# Side-chain changes in a minibinder against an MmcQ/YjbR family protein

## The starting design

The starting design is a 91-residue minibinder modelled against a largely helical surface of an MmcQ/YjbR family DNA-binding protein. All structures and binding outcomes here come from computation, not experiment.

Target sequence: MSDSDTLRELALALPHTSERSSYGTPRFRVKDKLFARLKEDGVTAAIRMNMDQREVFCAAEPEKYHYTPHYAGSPMVLVTLAAVSREEMENLLLEAWLFVAPKRVRDEFAATLAANATTQE

Starting binder: MAKSFEEAIKEVFERKGKRVEVKVYKYKNLKEVRKIFRKVAREAKRKLKIKNPYFNPPKSLGRYLYARYLPDGSVYILVRENGIISEFFIQ

Predicted complex (target, then binder):
């Protein structure tokens, strides 16, 4: 399952991603656009997610996904790190990264990802 | 009480007047999962007219969730769990 080290490792593996930490709360940006952060409790991540997708995920897996009224109008989901696998976290972070990454950066990465899919044994 | 992904998807999107289509694939092992993922990526590109579906290569037989929201308002969701891959086309 995942923790703050998993979040950091997988977020920083994405192209053009940097970490800026304040007060011990890591924030992950692609070309200065935030797509994920560790919450102050050290066990919850805030991750960019389409609000309709958020409703689906919160309804289907409330032990993993939630949001508070503070986030109701914002495309962010709160993720209980210990409840999600490493592979789930990787997919969540990729989608969040794609949500905010510039088109040129997305297209460059998509070519790499498509090549990997066609070369799997 | 938790809902299935199909129930949650239909509740969110059919309430908005969208049609939800489901396509189901069965698999036995990781090799079959990868073959299905390559097929569905090509179909998603063609059917949804998206240039790059942005699938991560599957690394395990564990649960997999992928969603793509398109500018025309259509939505594509792929759910893999327990021997089944469910493809949702929402238009």
């Amino acid at each position: 399952m995942s923790d703050s080290d998993t979040l950091r490792e997988l977020a920083l593996a994405l192209p053009h991603t940097s970490e800026r930490s304040s007060y011990g709360t890591p924030r992950f940006r692609v070309k200065d656009k935030l797509f994920a952060r560790l919450k102050e409790d050290g066990v919850t991540a805030a991750i960019r997610m389409n609000m309709d997708q958020r409703e689906v995920f919160c309804a289907a897996e409330p032990e993993k996904y939630h949001y508070t009224p503070h986030y109701a109008g914002s495309p962010m989901v709160l993720v209980t790190l210990a409840a999600v696998s490493r592979e789930e976290m990787e997919n969540l972070l990729l989608e969040a990264w794609l949500f905010v990454a510039p088109k040129r950066v997305r297209d460059e990465f998509a070519a790499t990802l498509a090549a990997n899919a066609t070369t799997q044994e | 009480m938790a809902k299935s992904f199909e129930e949650a998807i239909k509740e969110v999107f059919e309430r908005k007047g969208k049609r939800v289509e489901v396509k189901v694939y069965k698999y036995k092992n990781l090799k079959e999962v990868r073959k299905i993922f390559r097929k569905v990526a090509r179909e998603a590109k063609r059917k949804l007219k998206i240039k790059n579906p942005y699938f991560n290569p599957p690394k395990s037989l564990g649960r997999y969730l992928y969603a793509r929201y398109l500018p025309d308002g259509s939505v594509y969701i792929l759910v893999r769990e327990n021997g089944i891959i469910s493809e949702f086309f929402i238009q």

The binder's first helix lies along target residues Asp52 to Glu61, and its second strand reaches target Asn50, Gln53 and Phe57. A long binder loop meets the target helices carrying Glu87 to Leu98 and Ala110. Each step changes the parent, the best binder so far, and is compared with it.

## Step 1: A2I/S60F/R63W

For A2I/S60F/R63W, the predicted outcome is a large loss of affinity, with no reliable pose. In the parent, binder Ala2 touches target Pro62, Ser60 hydrogen-bonds to target Glu87, and Arg63 forms a salt bridge with target Glu61. Bulky aromatics probably suit these acidic partners poorly, although the individual effects are unresolved.

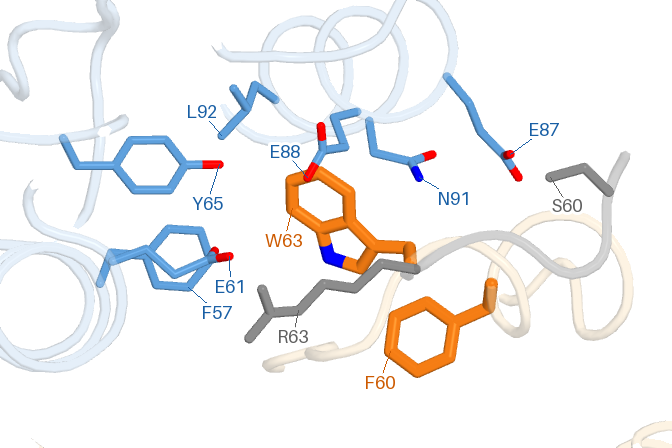
R63W and S60F near target Glu61 and Glu87, with old side chains gray, new ones orange and target residues blue. The close-ups each come from a single predicted structure, whose polar contacts are dashed; some don't hold up in repeat predictions, and the text doesn't count them.

## Step 2: K3R/I9A/A67Y

Consider K3R/I9A/A67Y, which leaves predicted binding about the same and is not kept. Binder Arg3 preserves the backbone hydrogen bond to target Ala59, while Ala9 only grazes target Val56. Binder Tyr67 extends beyond target Gln53 to Met49, Phe57 and Glu95. Packing gained on the strand may offset packing lost on the helix.

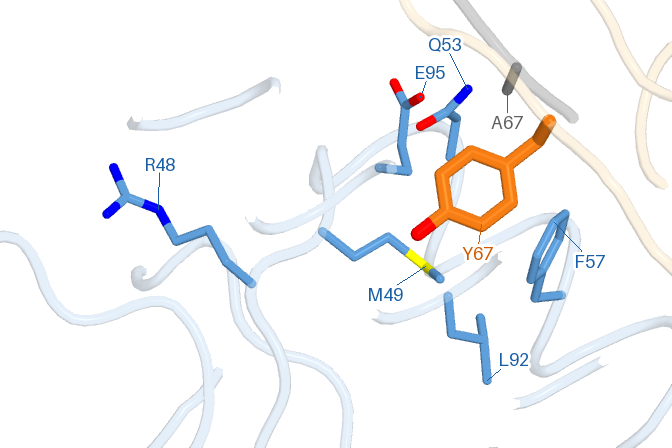
A67Y with target Met49, Gln53, Phe57 and Glu95.

## Step 3: F5M

Variant F5M shows a predicted affinity loss. Binder Phe5, in the first helix, rests against target Val56, Phe57, Ala60 and Glu61, whereas methionine retains only Ala60. A flexible chain apparently covers this patch less well than a broad, rigid ring.

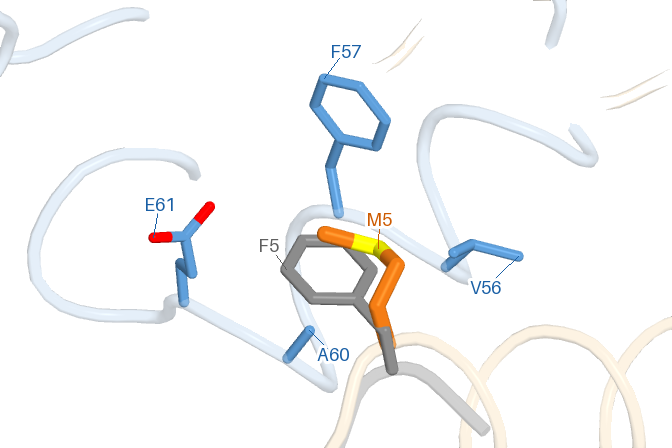
F5M with target Val56, Phe57, Ala60 and Glu61.

## Step 4: R34E/Y66F/Y69P

Introducing R34E/Y66F/Y69P lowers predicted affinity. Binder position 34 has no stable target contact, and either ring at 66 only brushes target Glu95. Pro69 gives up the tyrosine's packing against target Asn50, and binder Phe5 loses target Val56 and Phe57. Proline lacks a backbone NH and may disturb the second strand.

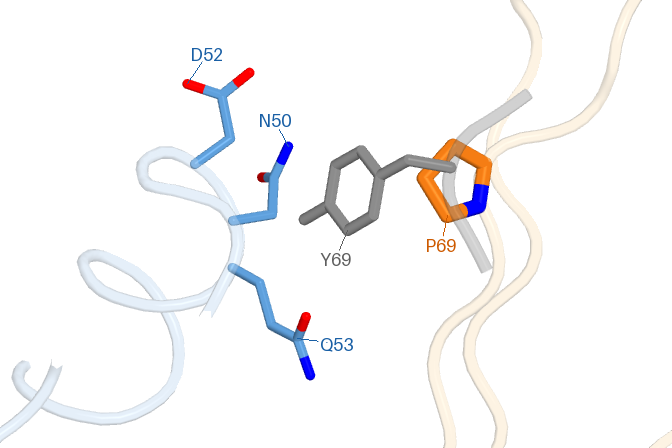
Y69P with target Asn50, Asp52 and Gln53.

## Step 5: F5L

All told, the F5L variant is predicted to bind far more weakly, and no dependable pose emerges. Leucine is hydrophobic but lacks the flat face that binder Phe5 presents to the patch around target Phe57. Together with F5M, this suggests that shape matters here beyond hydrophobicity.

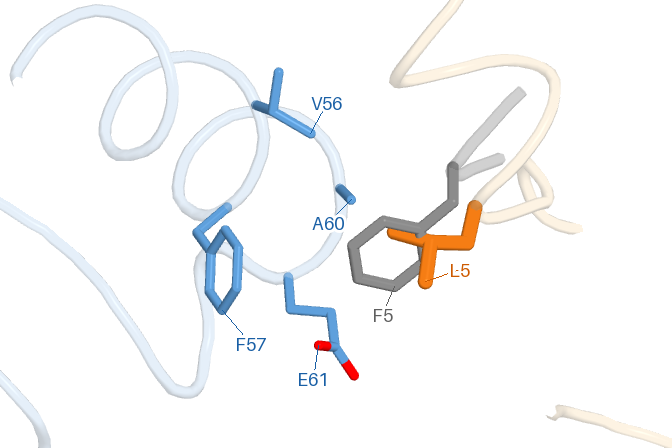
F5L with target Val56, Phe57, Ala60 and Glu61.

## Step 6: V12T/N52K/F55W

For V12T/N52K/F55W, the prediction is a steep drop in affinity, with placement left uncertain. In the parent, binder Val12 packs against target Asp52, Glu55 and Val56. In the long loop, Asn52 touches target Ala110 and Phe55 skims target Leu113. Threonine may spoil the helix packing by exchanging a methyl for a hydroxyl, but either loop change could also contribute.

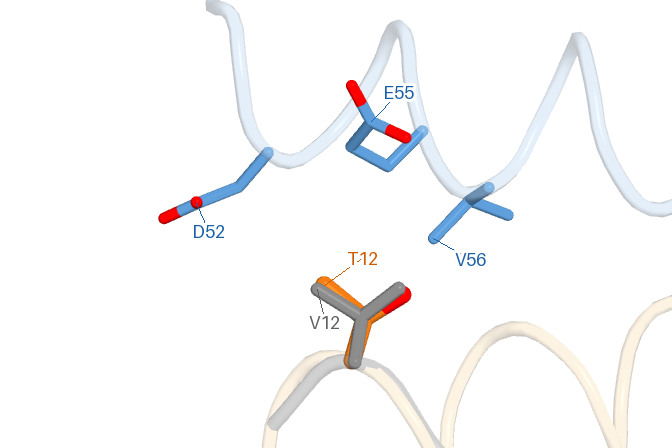
V12T with target Asp52, Glu55 and Val56.

## Step 7: N56F

Consider N56F, which improves predicted binding and becomes the parent. Binder Asn56, in the long loop, hydrogen-bonds to target Asn91 and touches Leu94. Phenylalanine surrenders that bond but packs against both Leu94 and Leu113 of the target. Elsewhere, binder Arg80 loses its salt bridge to target Glu87, Ala67 leaves target Gln53, and Arg63 is no longer near the like-charged target Lys64. Covering the leucines plausibly outweighs the lost contacts.

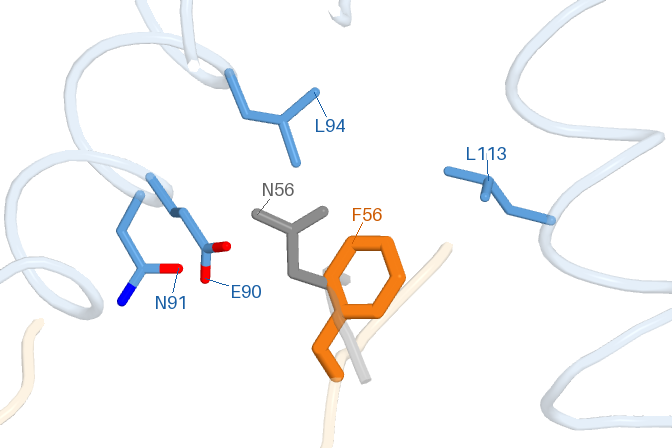
N56F with target Asn91, Leu94 and Leu113.

## Step 8: V12K/F13N/Y69T

Variant V12K/F13N/Y69T shows a large predicted affinity loss. Binder Lys12 gains a salt bridge to target Glu55 but abandons Asp52 and Val56. Asn13 loses the phenylalanine's contact with target Asp52, while Thr69 hydrogen-bonds to that aspartate instead of packing against target Asn50. Binder Ala8 slips off target Val56, and Lys3 loses its backbone bond to target Ala59. The new polar contacts seem unable to compensate for a displaced helix.

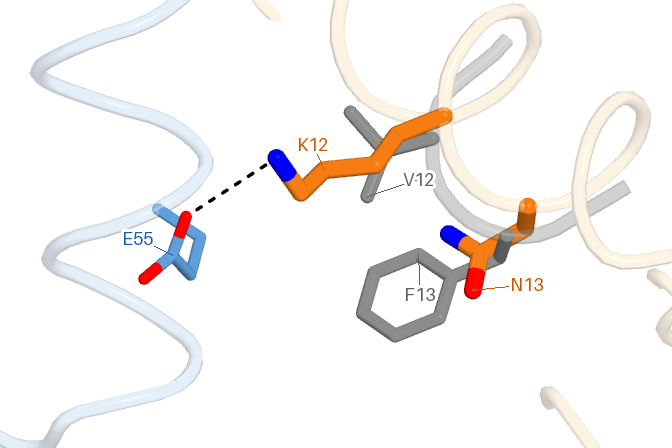
V12K and F13N with target Glu55, the old binder superimposed on the new pose.

## Step 9: A2P/I9V/Y54R

Introducing A2P/I9V/Y54R sharply lowers predicted affinity. Binder Pro2 still meets target Pro62, but the shorter Val9 scarcely reaches target Val56. In the loop, Arg54 trades the tyrosine's contacts with target Leu98 and Ala110 for Leu94, Leu98 and Leu113. A charge among leucines is a plausible cost, particularly as the deeper truncation I9A is tolerated alongside other changes in step 2.

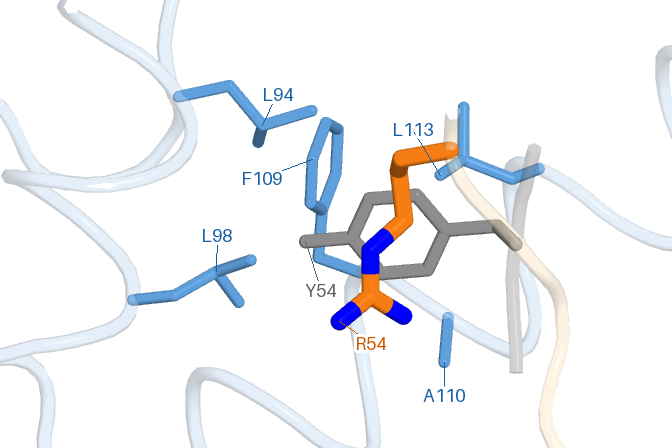
Y54R with target Leu94, Leu98, Ala110 and Leu113.

## Step 10: A2P/K3Y/R63H

All told, the A2P/K3Y/R63H variant is expected to bind more weakly. Binder Pro2 and Tyr3 preserve the contacts with target Pro62 and Ala59. In the loop, His63 hydrogen-bonds to target Glu61 but lacks arginine's salt bridge and its bond to the target Ala60 backbone. Binder Phe5 also leaves target Phe57. A shorter, mostly neutral side chain at 63 may hold this edge less firmly.

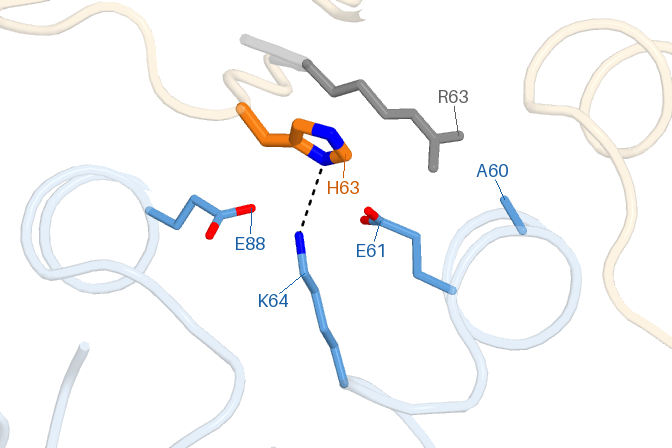
R63H with target Ala60, Glu61 and Lys64.

## Step 11: A8G/N52W/F56I

For A8G/N52W/F56I, the computed outcome is a large loss of affinity, without a credible pose. Gly8 removes the binder methyl that touches target Val56 and may loosen the helix. Ile56 removes the ring lying against target Leu94 and Leu113, and Trp52 adds bulk where asparagine only grazes target Asp107. Any of these could contribute.

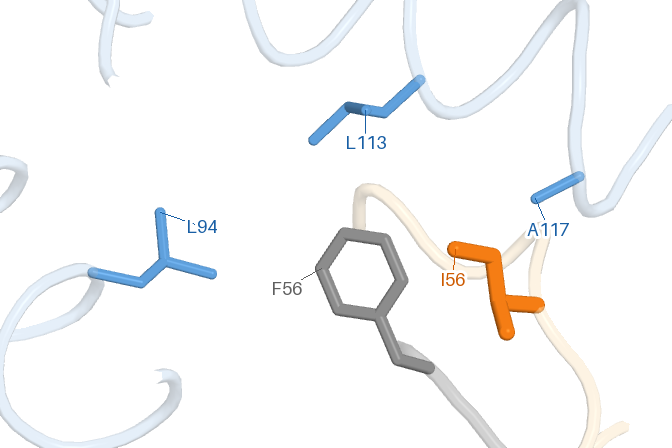
F56I with target Leu94, Leu113 and Ala117, the variant superimposed on the parent's pose.

## Step 12: M1L/Y54F/F56Q

Consider M1L/Y54F/F56Q, which greatly worsens predicted binding and leaves the pose unresolved. Binder Met1 hardly touches target Ala59 in the parent, and Phe54 retains the ring that meets target Leu98 and Ala110, though without its hydroxyl. Gln56 puts a polar amide where phenylalanine covers target leucines, a likely but unisolated cause.

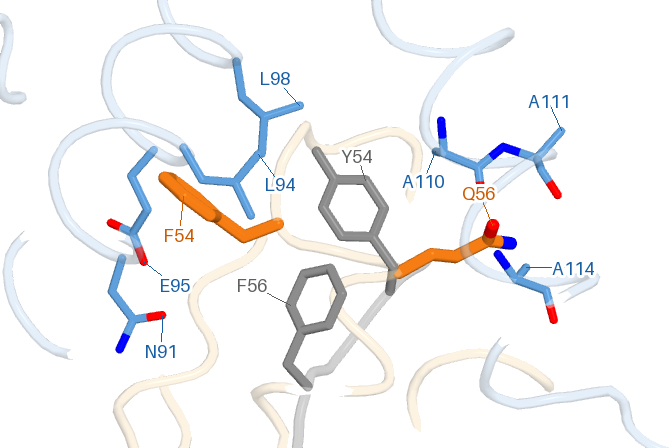
Y54F and F56Q with target Leu94, Leu98 and Ala110, the variant superimposed on the parent's pose.

## Step 13: F13Y/N52E/Y76W

Variant F13Y/N52E/Y76W shows a predicted affinity gain and becomes the parent, retaining N56F. Binder Tyr13 packs against target Asp52 just as phenylalanine does. Neither Glu52 in the loop nor Trp76 in the third strand holds a stable target contact, and binder Tyr64 loses its packing against target Asn91. These contacts do not explain the gain, and no single change can be credited.

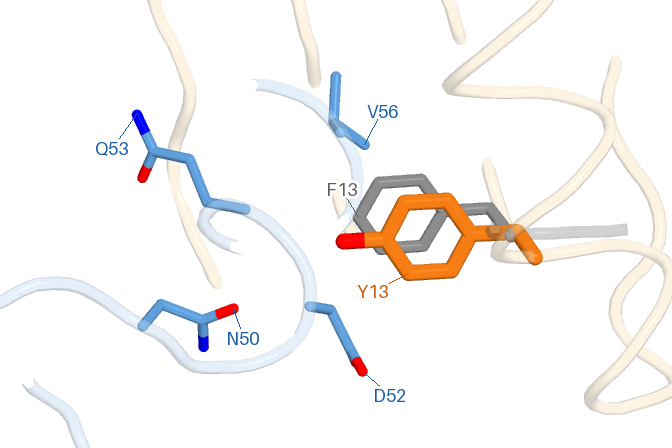
F13Y with target Asn50, Asp52, Gln53 and Val56.

## Step 14: A2P

Introducing A2P leaves predicted affinity essentially unchanged, so the parent stays. Near the binder's N-terminus, Ala2 lightly touches target Ala59, Ala60 and Pro62. Proline rests more fully against Pro62, while binder Arg38 loses a salt bridge to target Glu121. This tolerance suggests that the accompanying changes drive the losses in steps 9 and 10, although the parent differs there.

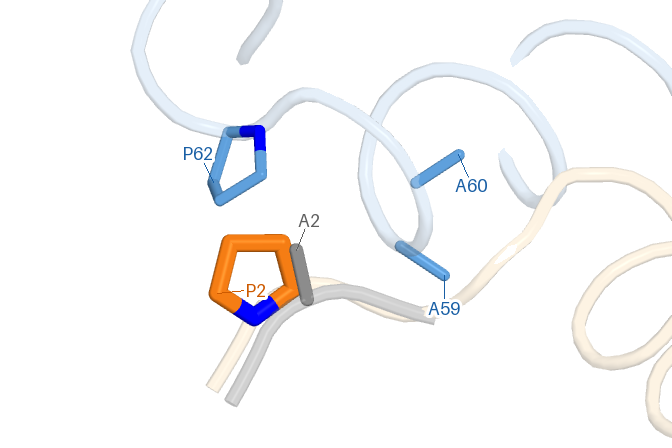
A2P with target Ala59, Ala60 and Pro62.

## Step 15: S4T/K45R/Y69Q

All told, the S4T/K45R/Y69Q variant is predicted to bind more weakly. Binder position 4 still only brushes target Ala60, and 45 makes no lasting target contact. Gln69 hydrogen-bonds to target Asn50, replacing the tyrosine's packing there and its hydrogen bond to target Gln53. Binder Phe56 gains contacts with target Glu90 and Phe109, but Phe5 loses target Phe57. Tyrosine may suit this strand position because it offers both a ring and a hydroxyl.

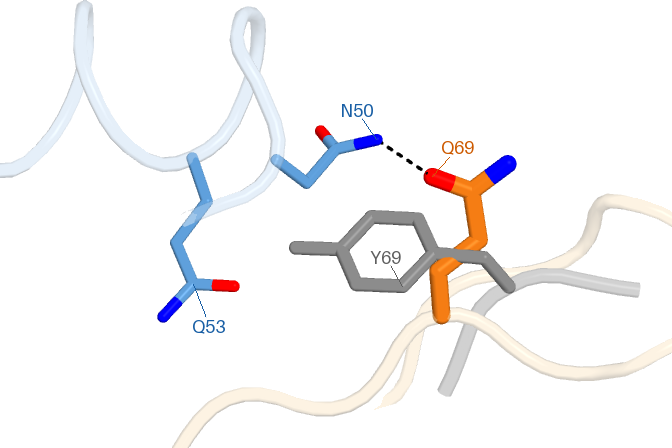
Y69Q with target Asn50 and Gln53.

## Step 16: A8G/F56S/L65M

For A8G/F56S/L65M, predicted affinity falls steeply and no convincing pose remains. In this parent, binder Ala8 contacts target Val56, Phe56 contacts target Leu98 and Leu113, and Leu65 contacts target Phe57. Glycine and serine remove nonpolar surface, and methionine adds flexibility, so both hydrophobic patches may weaken together.

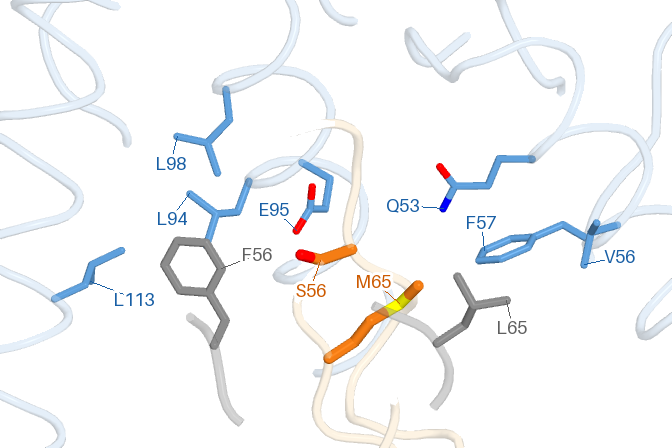
F56S and L65M with target Phe57, Leu98 and Leu113, the variant superimposed on the parent's pose.

## Step 17: K3E/F5Y/P53S

Consider K3E/F5Y/P53S, which markedly worsens predicted binding and yields no trustworthy pose. Glu3 brings negative charge near an acidic target helix, where binder Lys3 meets target Ala59. Tyr5 adds a hydroxyl to the ring lying against target Phe57 and Ala60. Ser53 may loosen the loop where proline skims target Asp107 and Ala110. Their effects cannot be separated.

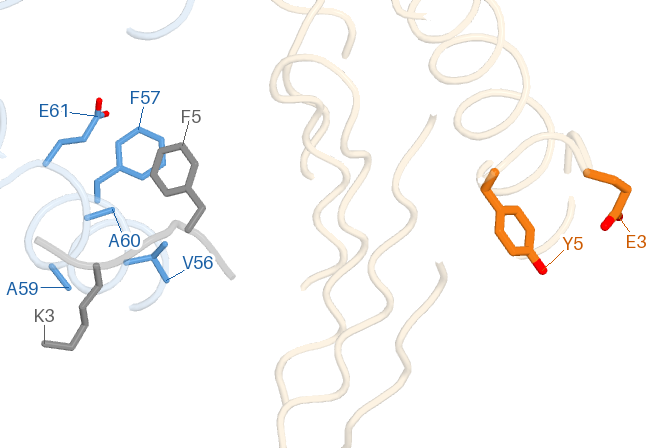
F5Y and K3E with target Phe57, Ala59 and Ala60, the variant superimposed on the parent's pose.

## The final design

The best design is the step 13 variant, carrying F13Y/N52E/N56F/Y76W. Its predicted binding is far stronger than that of the starting design, and its interface is modelled with confidence.

Final binder: MAKSFEEAIKEVYERKGKRVEVKVYKYKNLKEVRKIFRKVAREAKRKLKIKEPYFFPPKSLGRYLYARYLPDGSVWILVRENGIISEFFIQ

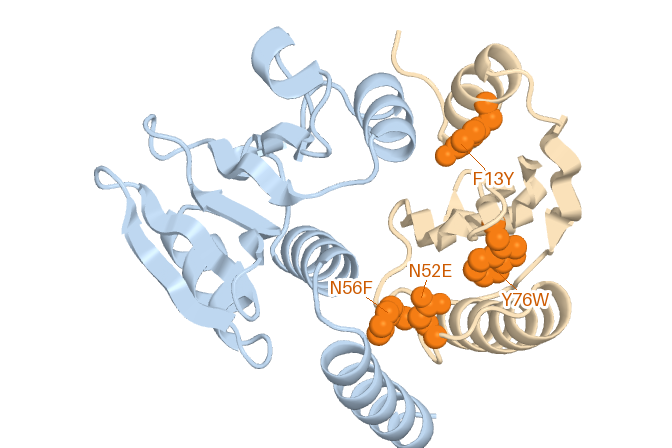
The final complex, with the target pale blue, the binder pale orange and side chains that differ from the start as orange spheres.

## What the predictions favor

The predictions favor nonpolar cover on the target's hydrophobic patches. Around target Val56, Phe57 and Ala60, binder position 5 prefers phenylalanine to methionine or leucine, supported by Ala8, Ile9, Val12 and Leu65. Around target Leu94, Leu98 and Leu113, phenylalanine at binder position 56 gives the only predicted gain traceable to one change. Binder Tyr54 lies nearby, against target Ala110, and hydrogen-bonds to target Arg106.

The surrounding acidic residues appear to suit positive charges and hydrogen-bond donors. Binder Lys16, Arg38, Lys59, Arg63 and Arg68 pair with target Asp52, Glu121, Glu90, Glu61 and Glu95, respectively, and binder Ser60 bonds to target Glu87. Binder Tyr13 packs against target Asp52, and Tyr69 serves target Asn50 and Gln53.

The predictions argue most directly against replacing binder Phe5 with an aliphatic side chain. On the weaker evidence of combined changes, they also disfavor glycine at binder position 8, polar residues at 12, arginine at 54, and giving up Phe56, Arg63 or Tyr69.